A helical surface that mixes oily side chains with charged ones poses a chemical problem: a binder must cover the hydrophobic parts without stranding polar groups away from water. Here that surface belongs to a winged helix-turn-helix domain-containing protein from Bacteroidales, and the binder is a nanobody.

Target sequence: MNIQSIGESAGIVWKVLHGDNRKWEYQELKQVTGLRDRELNSAIGWLAREGKIQFDESLNKDKQSLYIELSLYIG

Starting nanobody: QVQLAETGGGLVQPGGARTLSCAASESISRFPVMGWYRQAPGKPRELVAEIRLSHSETYGDSLKGRFTISRDNAANTVNLQMNNLAPEDTALYYCNAKRYGPGGDRNYWGQGTQVTVSS

All structures and outcomes are computed, with each effect reflecting how a modelled interface is rated rather than any measurement. Numbering runs sequentially along each chain, not by an antibody scheme. Each step makes a swap in the baseline, the best nanobody so far.

Q: The starting nanobody has no reliably modelled placement, so S54 in CDR2 has no known partner. What is the predicted consequence of S54->N for target engagement?

A: Probably weaker engagement. The placement stays uncertain, leaving no contacts to explain why.

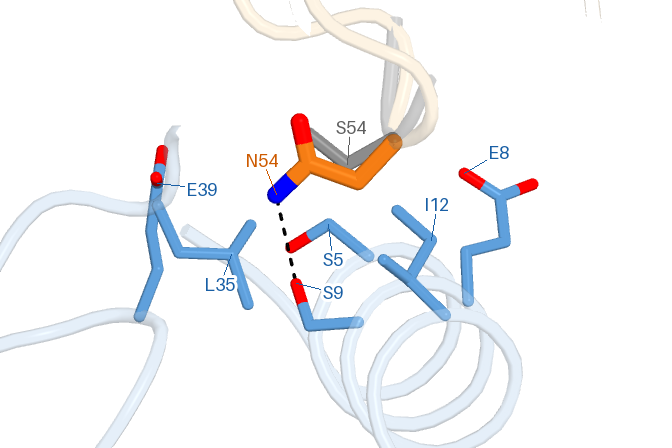
S54->N overlaid near target E8, I12 and L35, with the old side chain gray, the new one orange and target residues blue. Throughout, dashed lines are the polar contacts of just the one model drawn; the text goes by what most predictions agree on, which may be fewer bonds.

Q: R52 in CDR2 also lacks an assigned partner. Is the R52->G variant predicted to be the better binder?

A: No, predicted worse. Glycine removes a long, positive side chain, but no trustworthy pose shows what is lost.

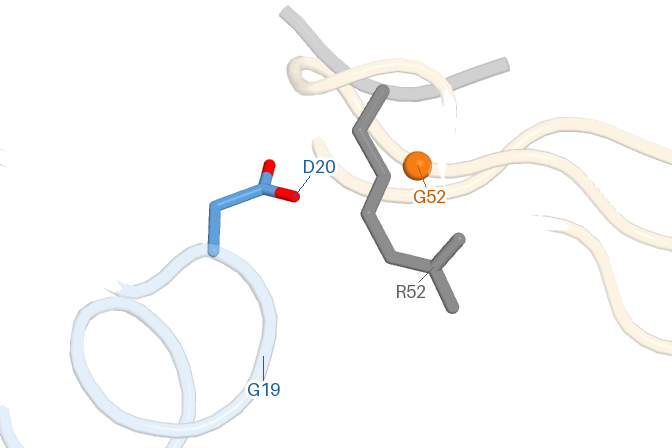
R52->G near target G19 and D20.

Q: The contacts of D105 in CDR3 are unknown. Is binding expected to improve with D105->S?

A: No, it is expected to worsen. A negative charge disappears, though the still unsettled pose offers no explanation.

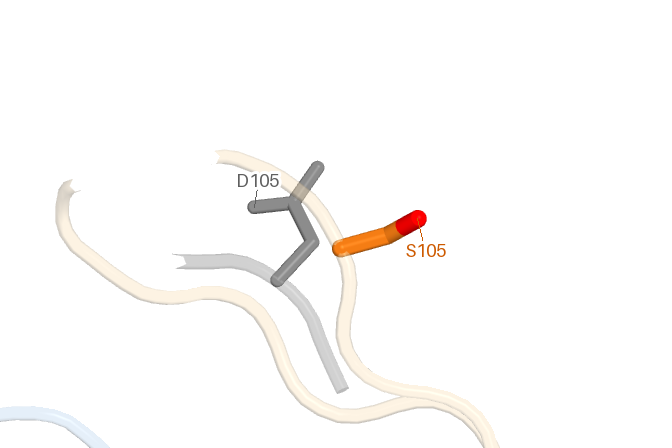
D105->S overlaid, with no target residue close enough to draw.

Q: Returning to R52, still unplaced, predict the consequence of R52->E.

A: Probably weaker engagement, again without a dependable pose. Removing and reversing the charge both hurt, hinting that arginine is useful here.

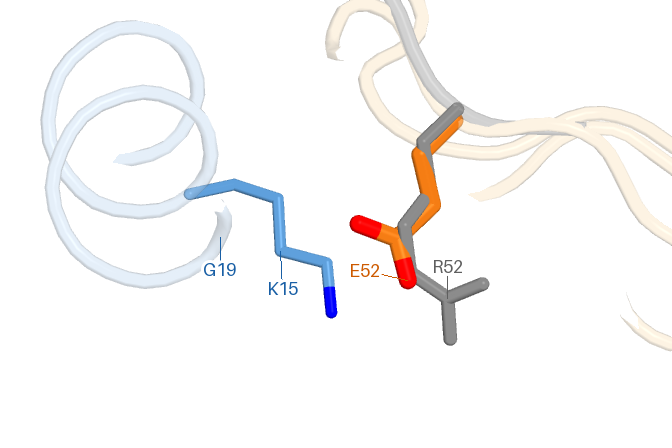
R52->E overlaid near target K15 and G19.

Q: P102 in CDR3 has no established contacts. Is P102->A predicted to make a better binder?

A: No, predicted worse. Proline may usefully stiffen the loop, but the model is too uncertain to say.

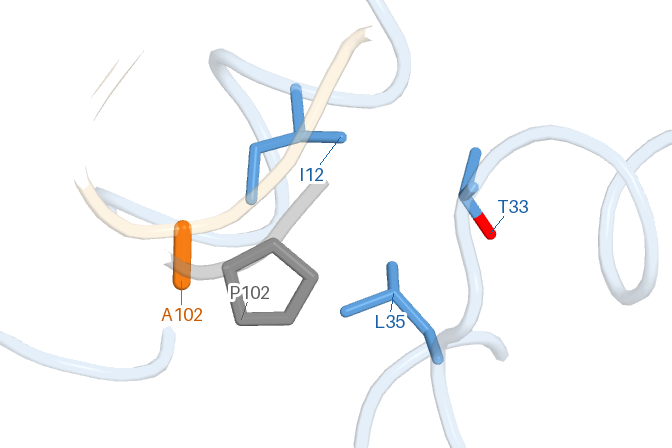
P102->A near target I12, T33 and L35.

Q: R30 in CDR1 has no defined partner. Does modelled binding improve with R30->L?

A: Yes, it improves, and this becomes the baseline. A credible pose emerges, with L30 resting against target Q31. Leucine may cover glutamine's carbon stem more comfortably than a flexible, charged arginine.

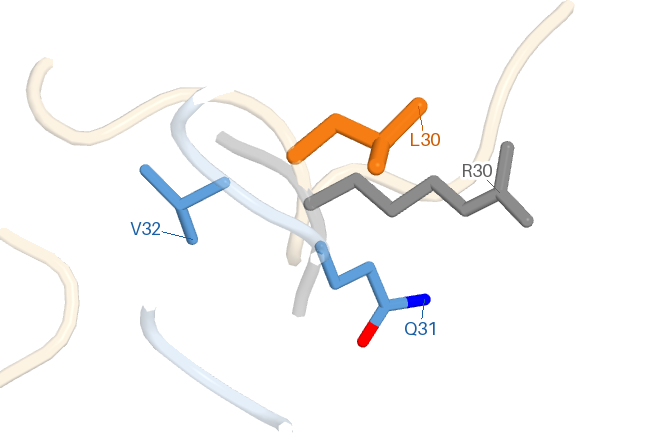
R30->L near target Q31 and V32.

Q: S29 in CDR1 grazes target Q31 and V32. What should S29->M do to engagement?

A: Probably strengthen it, and the swap is kept. M29 only grazes the same residues, so contacts do not explain the gain.

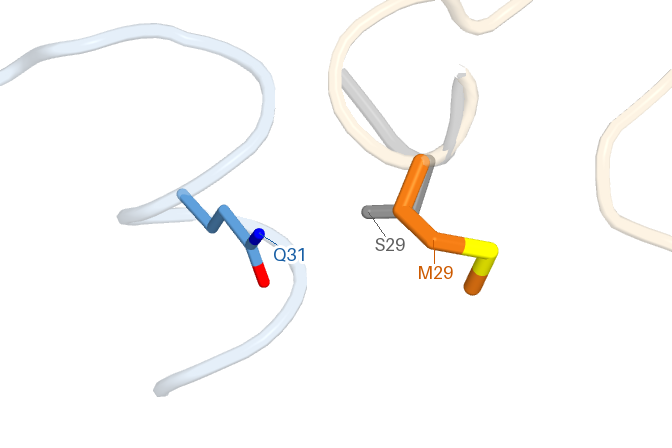
S29->M near target Q31.

Q: L30 rests against target Q31. Is the L30->I variant predicted to bind better?

A: No, predicted comparable, so leucine stays. I30 merely brushes target Q31 and V32, suggesting that an aliphatic side chain matters more here than its exact fit.

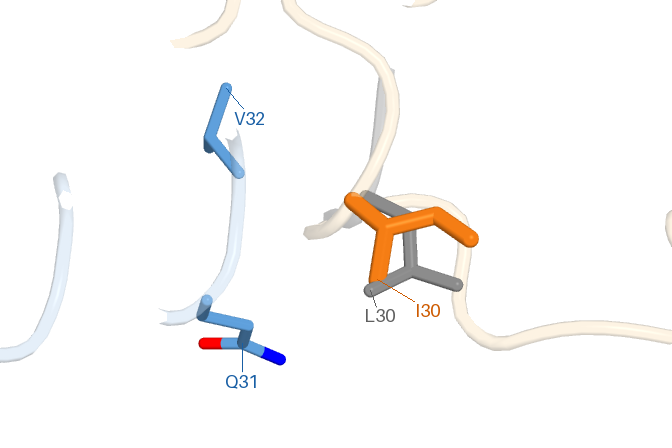
L30->I near target Q31 and V32.

Q: G101 in CDR3 lightly touches target I12 and T33. Is binding expected to improve with G101->L?

A: Yes, predicted better, and L101 joins the baseline. Its own contacts remain light, but binder P102 now nestles against target I12, and the backbone of binder G103 hydrogen-bonds to target E8. Replacing flexible glycine probably settles the loop into a useful shape.

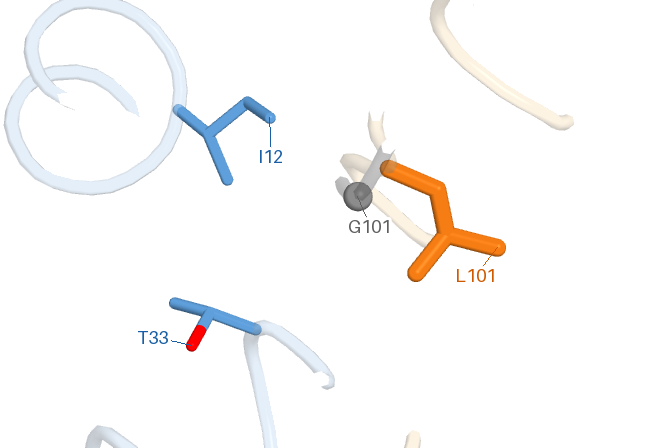
G101->L near target I12 and T33.

Q: L101 skims target I12 and T33. Predict the consequence of L101->F.

A: Probably much weaker engagement. The model no longer places the nanobody reliably. A position that accommodates leucine may lack room for a rigid aromatic ring.

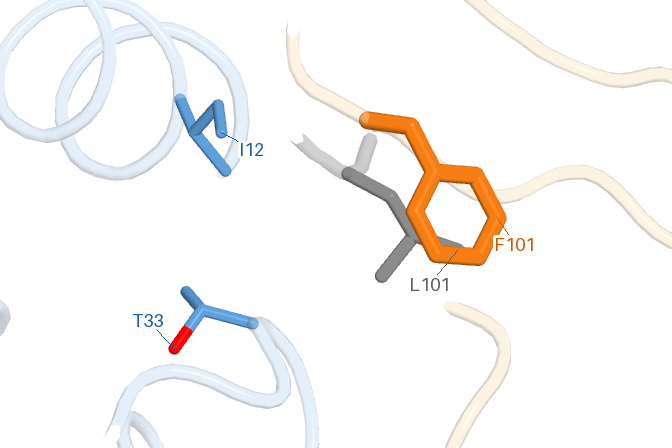
L101->F near target I12 and T33.

Q: L53 in CDR2 lies against target W24. Is L53->R predicted to give the better binder?

A: No, predicted far worse, and the pose becomes uncertain. Arginine plausibly spoils a hydrophobic contact while bringing positive charge near target R22.

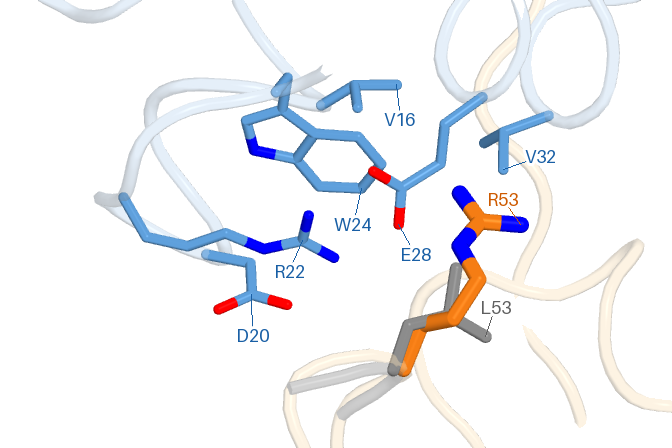
L53->R overlaid near target R22, W24 and V32.

Q: Binder P32 in CDR1 sits against target V32. Does the model favor binding with P32->L?

A: Yes, predicted binding improves, and the swap is carried forward. L32 contacts target V16, G19 and W24, while binder L53 gains a backbone hydrogen bond to target D20 and contact with target V32. Leucine seems to fill a hydrophobic hollow and help seat CDR2.

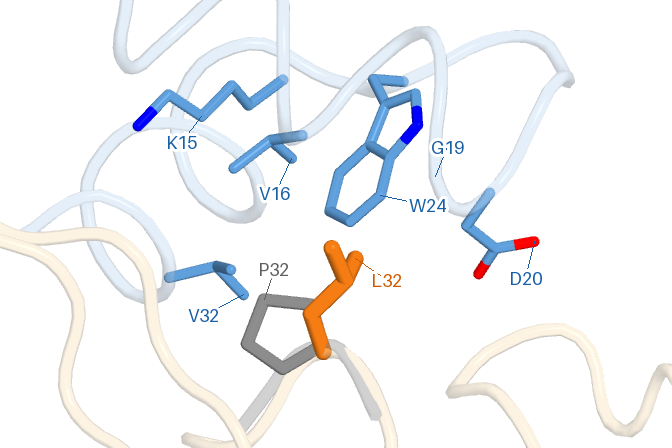
P32->L among target V16, G19, W24 and V32.

Q: D105 now forms a salt bridge with target K15. Predict the effect of D105->N.

A: Probably weaker engagement. N105 hardly reaches the lysine. Asparagine is similar in size but neutral, so charge appears to matter, consistent with the earlier serine result.

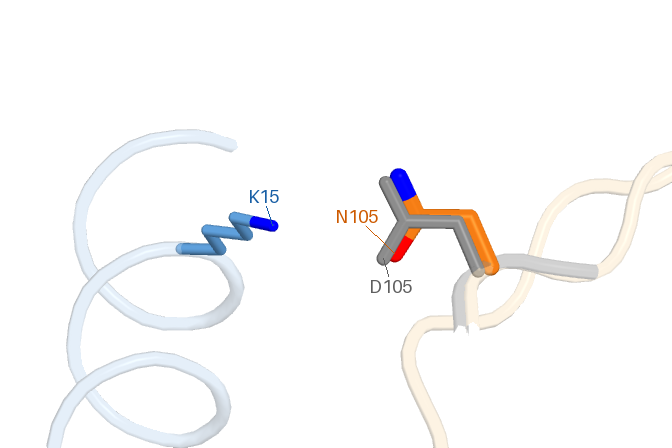
D105->N near target K15.

Q: G104 in CDR3 makes no lasting target contact. Is the G104->A variant predicted to bind better?

A: No, predicted worse. Alanine makes none either, so contacts give no reason. The loop may need a backbone turn that glycine adopts more easily.

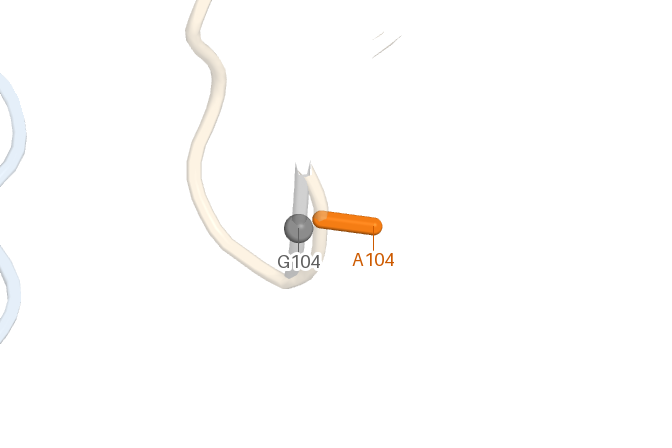
G104->A, with no target residue close enough to draw.

Q: Y100 in CDR3 leans on target K15 and V16. Is better binding expected with Y100->S?

A: No, far worse binding is expected. S100 only skims target I12, K15, V16, V32 and T33, and binder L53 loses target V32. Serine is probably too small to replace the ring's broad surface.

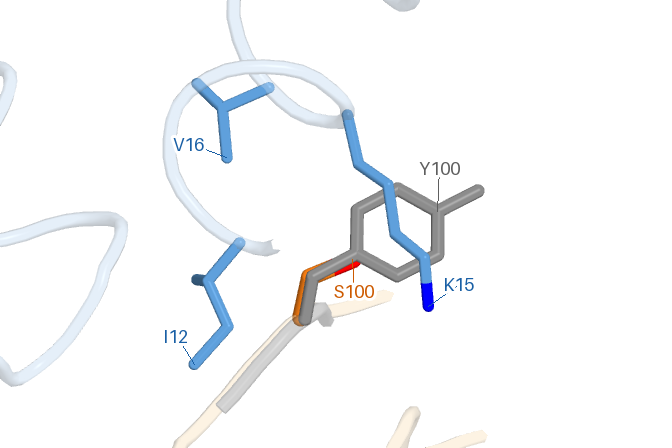
Y100->S near target I12, K15 and V16.

Q: R99 in CDR3 hydrogen-bonds to the backbone of target Q31 and V32. Predict the consequence of R99->L.

A: Probably much weaker engagement. L99 holds no steady contact, binder L30 leaves target Q31, and binder L53 leaves target W24. New contacts, from binder L32 to target D20 and binder D105 to target K15, do not compensate. Arginine likely anchors the pose through carbonyls at the helix end, to which leucine's side chain cannot hydrogen-bond.

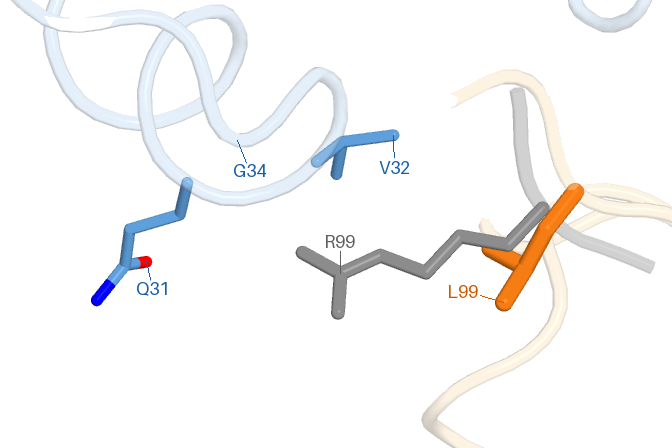
R99->L near target Q31, V32 and G34.

Q: R52 now hydrogen-bonds to the backbone of target G19 and lies against target D20. Is R52->F predicted to bind better?

A: No, predicted far worse. F52 keeps the D20 contact but not the hydrogen bond. Binder L32 loses target G19, and binder L53 loses both target V32 and its bond to D20. Like glycine and glutamate, phenylalanine lacks a side-chain hydrogen-bond donor, which this position seems to need.

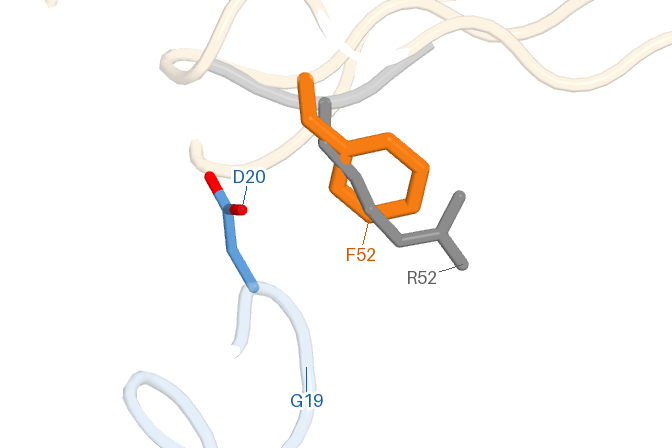
R52->F near target G19 and D20.

Q: Binder L32 fits against target V16, G19 and W24. Does modelled binding improve with L32->M?

A: No, it becomes far worse. M32 keeps those partners and adds target D20 and V32, but binder L53 loses its hold on those same residues. The longer methionine may crowd CDR2 out of place.

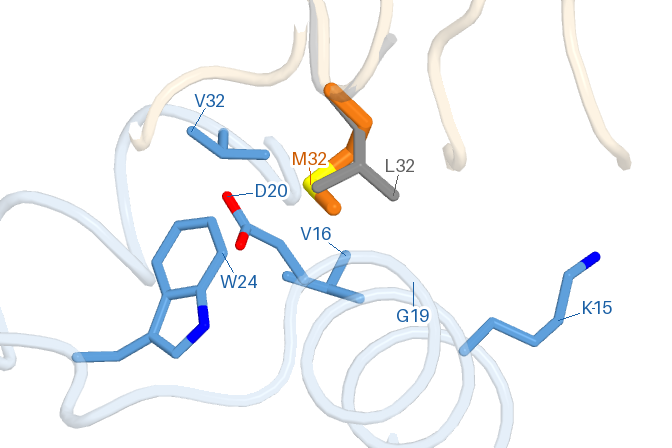
L32->M among target V16, G19, D20, W24 and V32.

Q: Y100 still leans on target K15 and V16. Predict the consequence of Y100->M.

A: Probably weaker engagement. M100 retains V16 but loses K15. The penalty is smaller than with serine, suggesting that hydrophobic bulk helps but the ring better covers lysine's carbon chain.

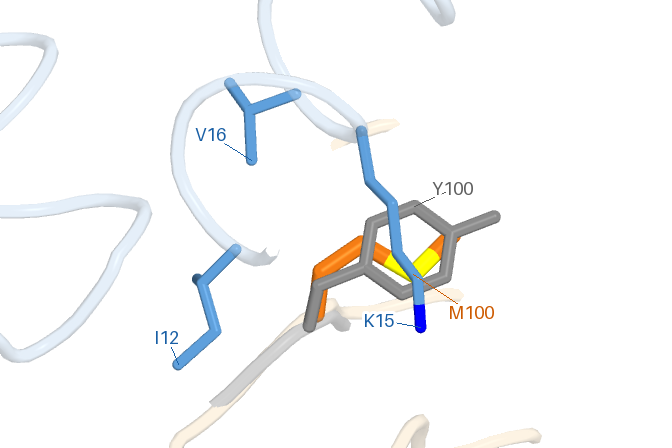
Y100->M near target I12, K15 and V16.

The best design overall combines S29->M + R30->L + P32->L + G101->L. It is predicted to bind far better than the start, through a confidently modelled interface.

Final nanobody: QVQLAETGGGLVQPGGARTLSCAASESIMLFLVMGWYRQAPGKPRELVAEIRLSHSETYGDSLKGRFTISRDNAANTVNLQMNNLAPEDTALYYCNAKRYLPGGDRNYWGQGTQVTVSS

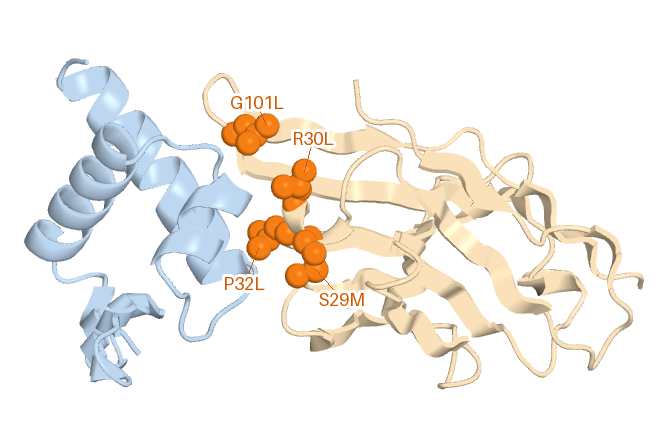
The final complex, with the target pale blue, the binder pale orange and side chains changed from the start as orange spheres.

For this target, the predictions favor a hydrophobic center held by polar anchors. Binder L32 and L53 cover the patch around target V16, W24 and V32, Y100 spans target K15 and V16, and P102 meets target I12 and L35. At the edge, the models prefer leucine or isoleucine at binder position 30 and methionine at 29, while L101 and G104 probably shape CDR3.

The favored anchors are binder R99 and R52, which hydrogen-bond to the target backbone, and D105, whose negative charge pairs with target K15. Target D20 hydrogen-bonds with the L53 backbone and with both backbone and side chain of binder S54, and target E8 with the backbone of binder G103.

The predictions argue against replacing either arginine anchor, neutralizing D105, shrinking Y100, or putting arginine at binder position 53, phenylalanine at 101 or methionine at 32. They favor side chains that fit while preserving their neighbors' hydrogen bonds over ones that simply touch more of the target.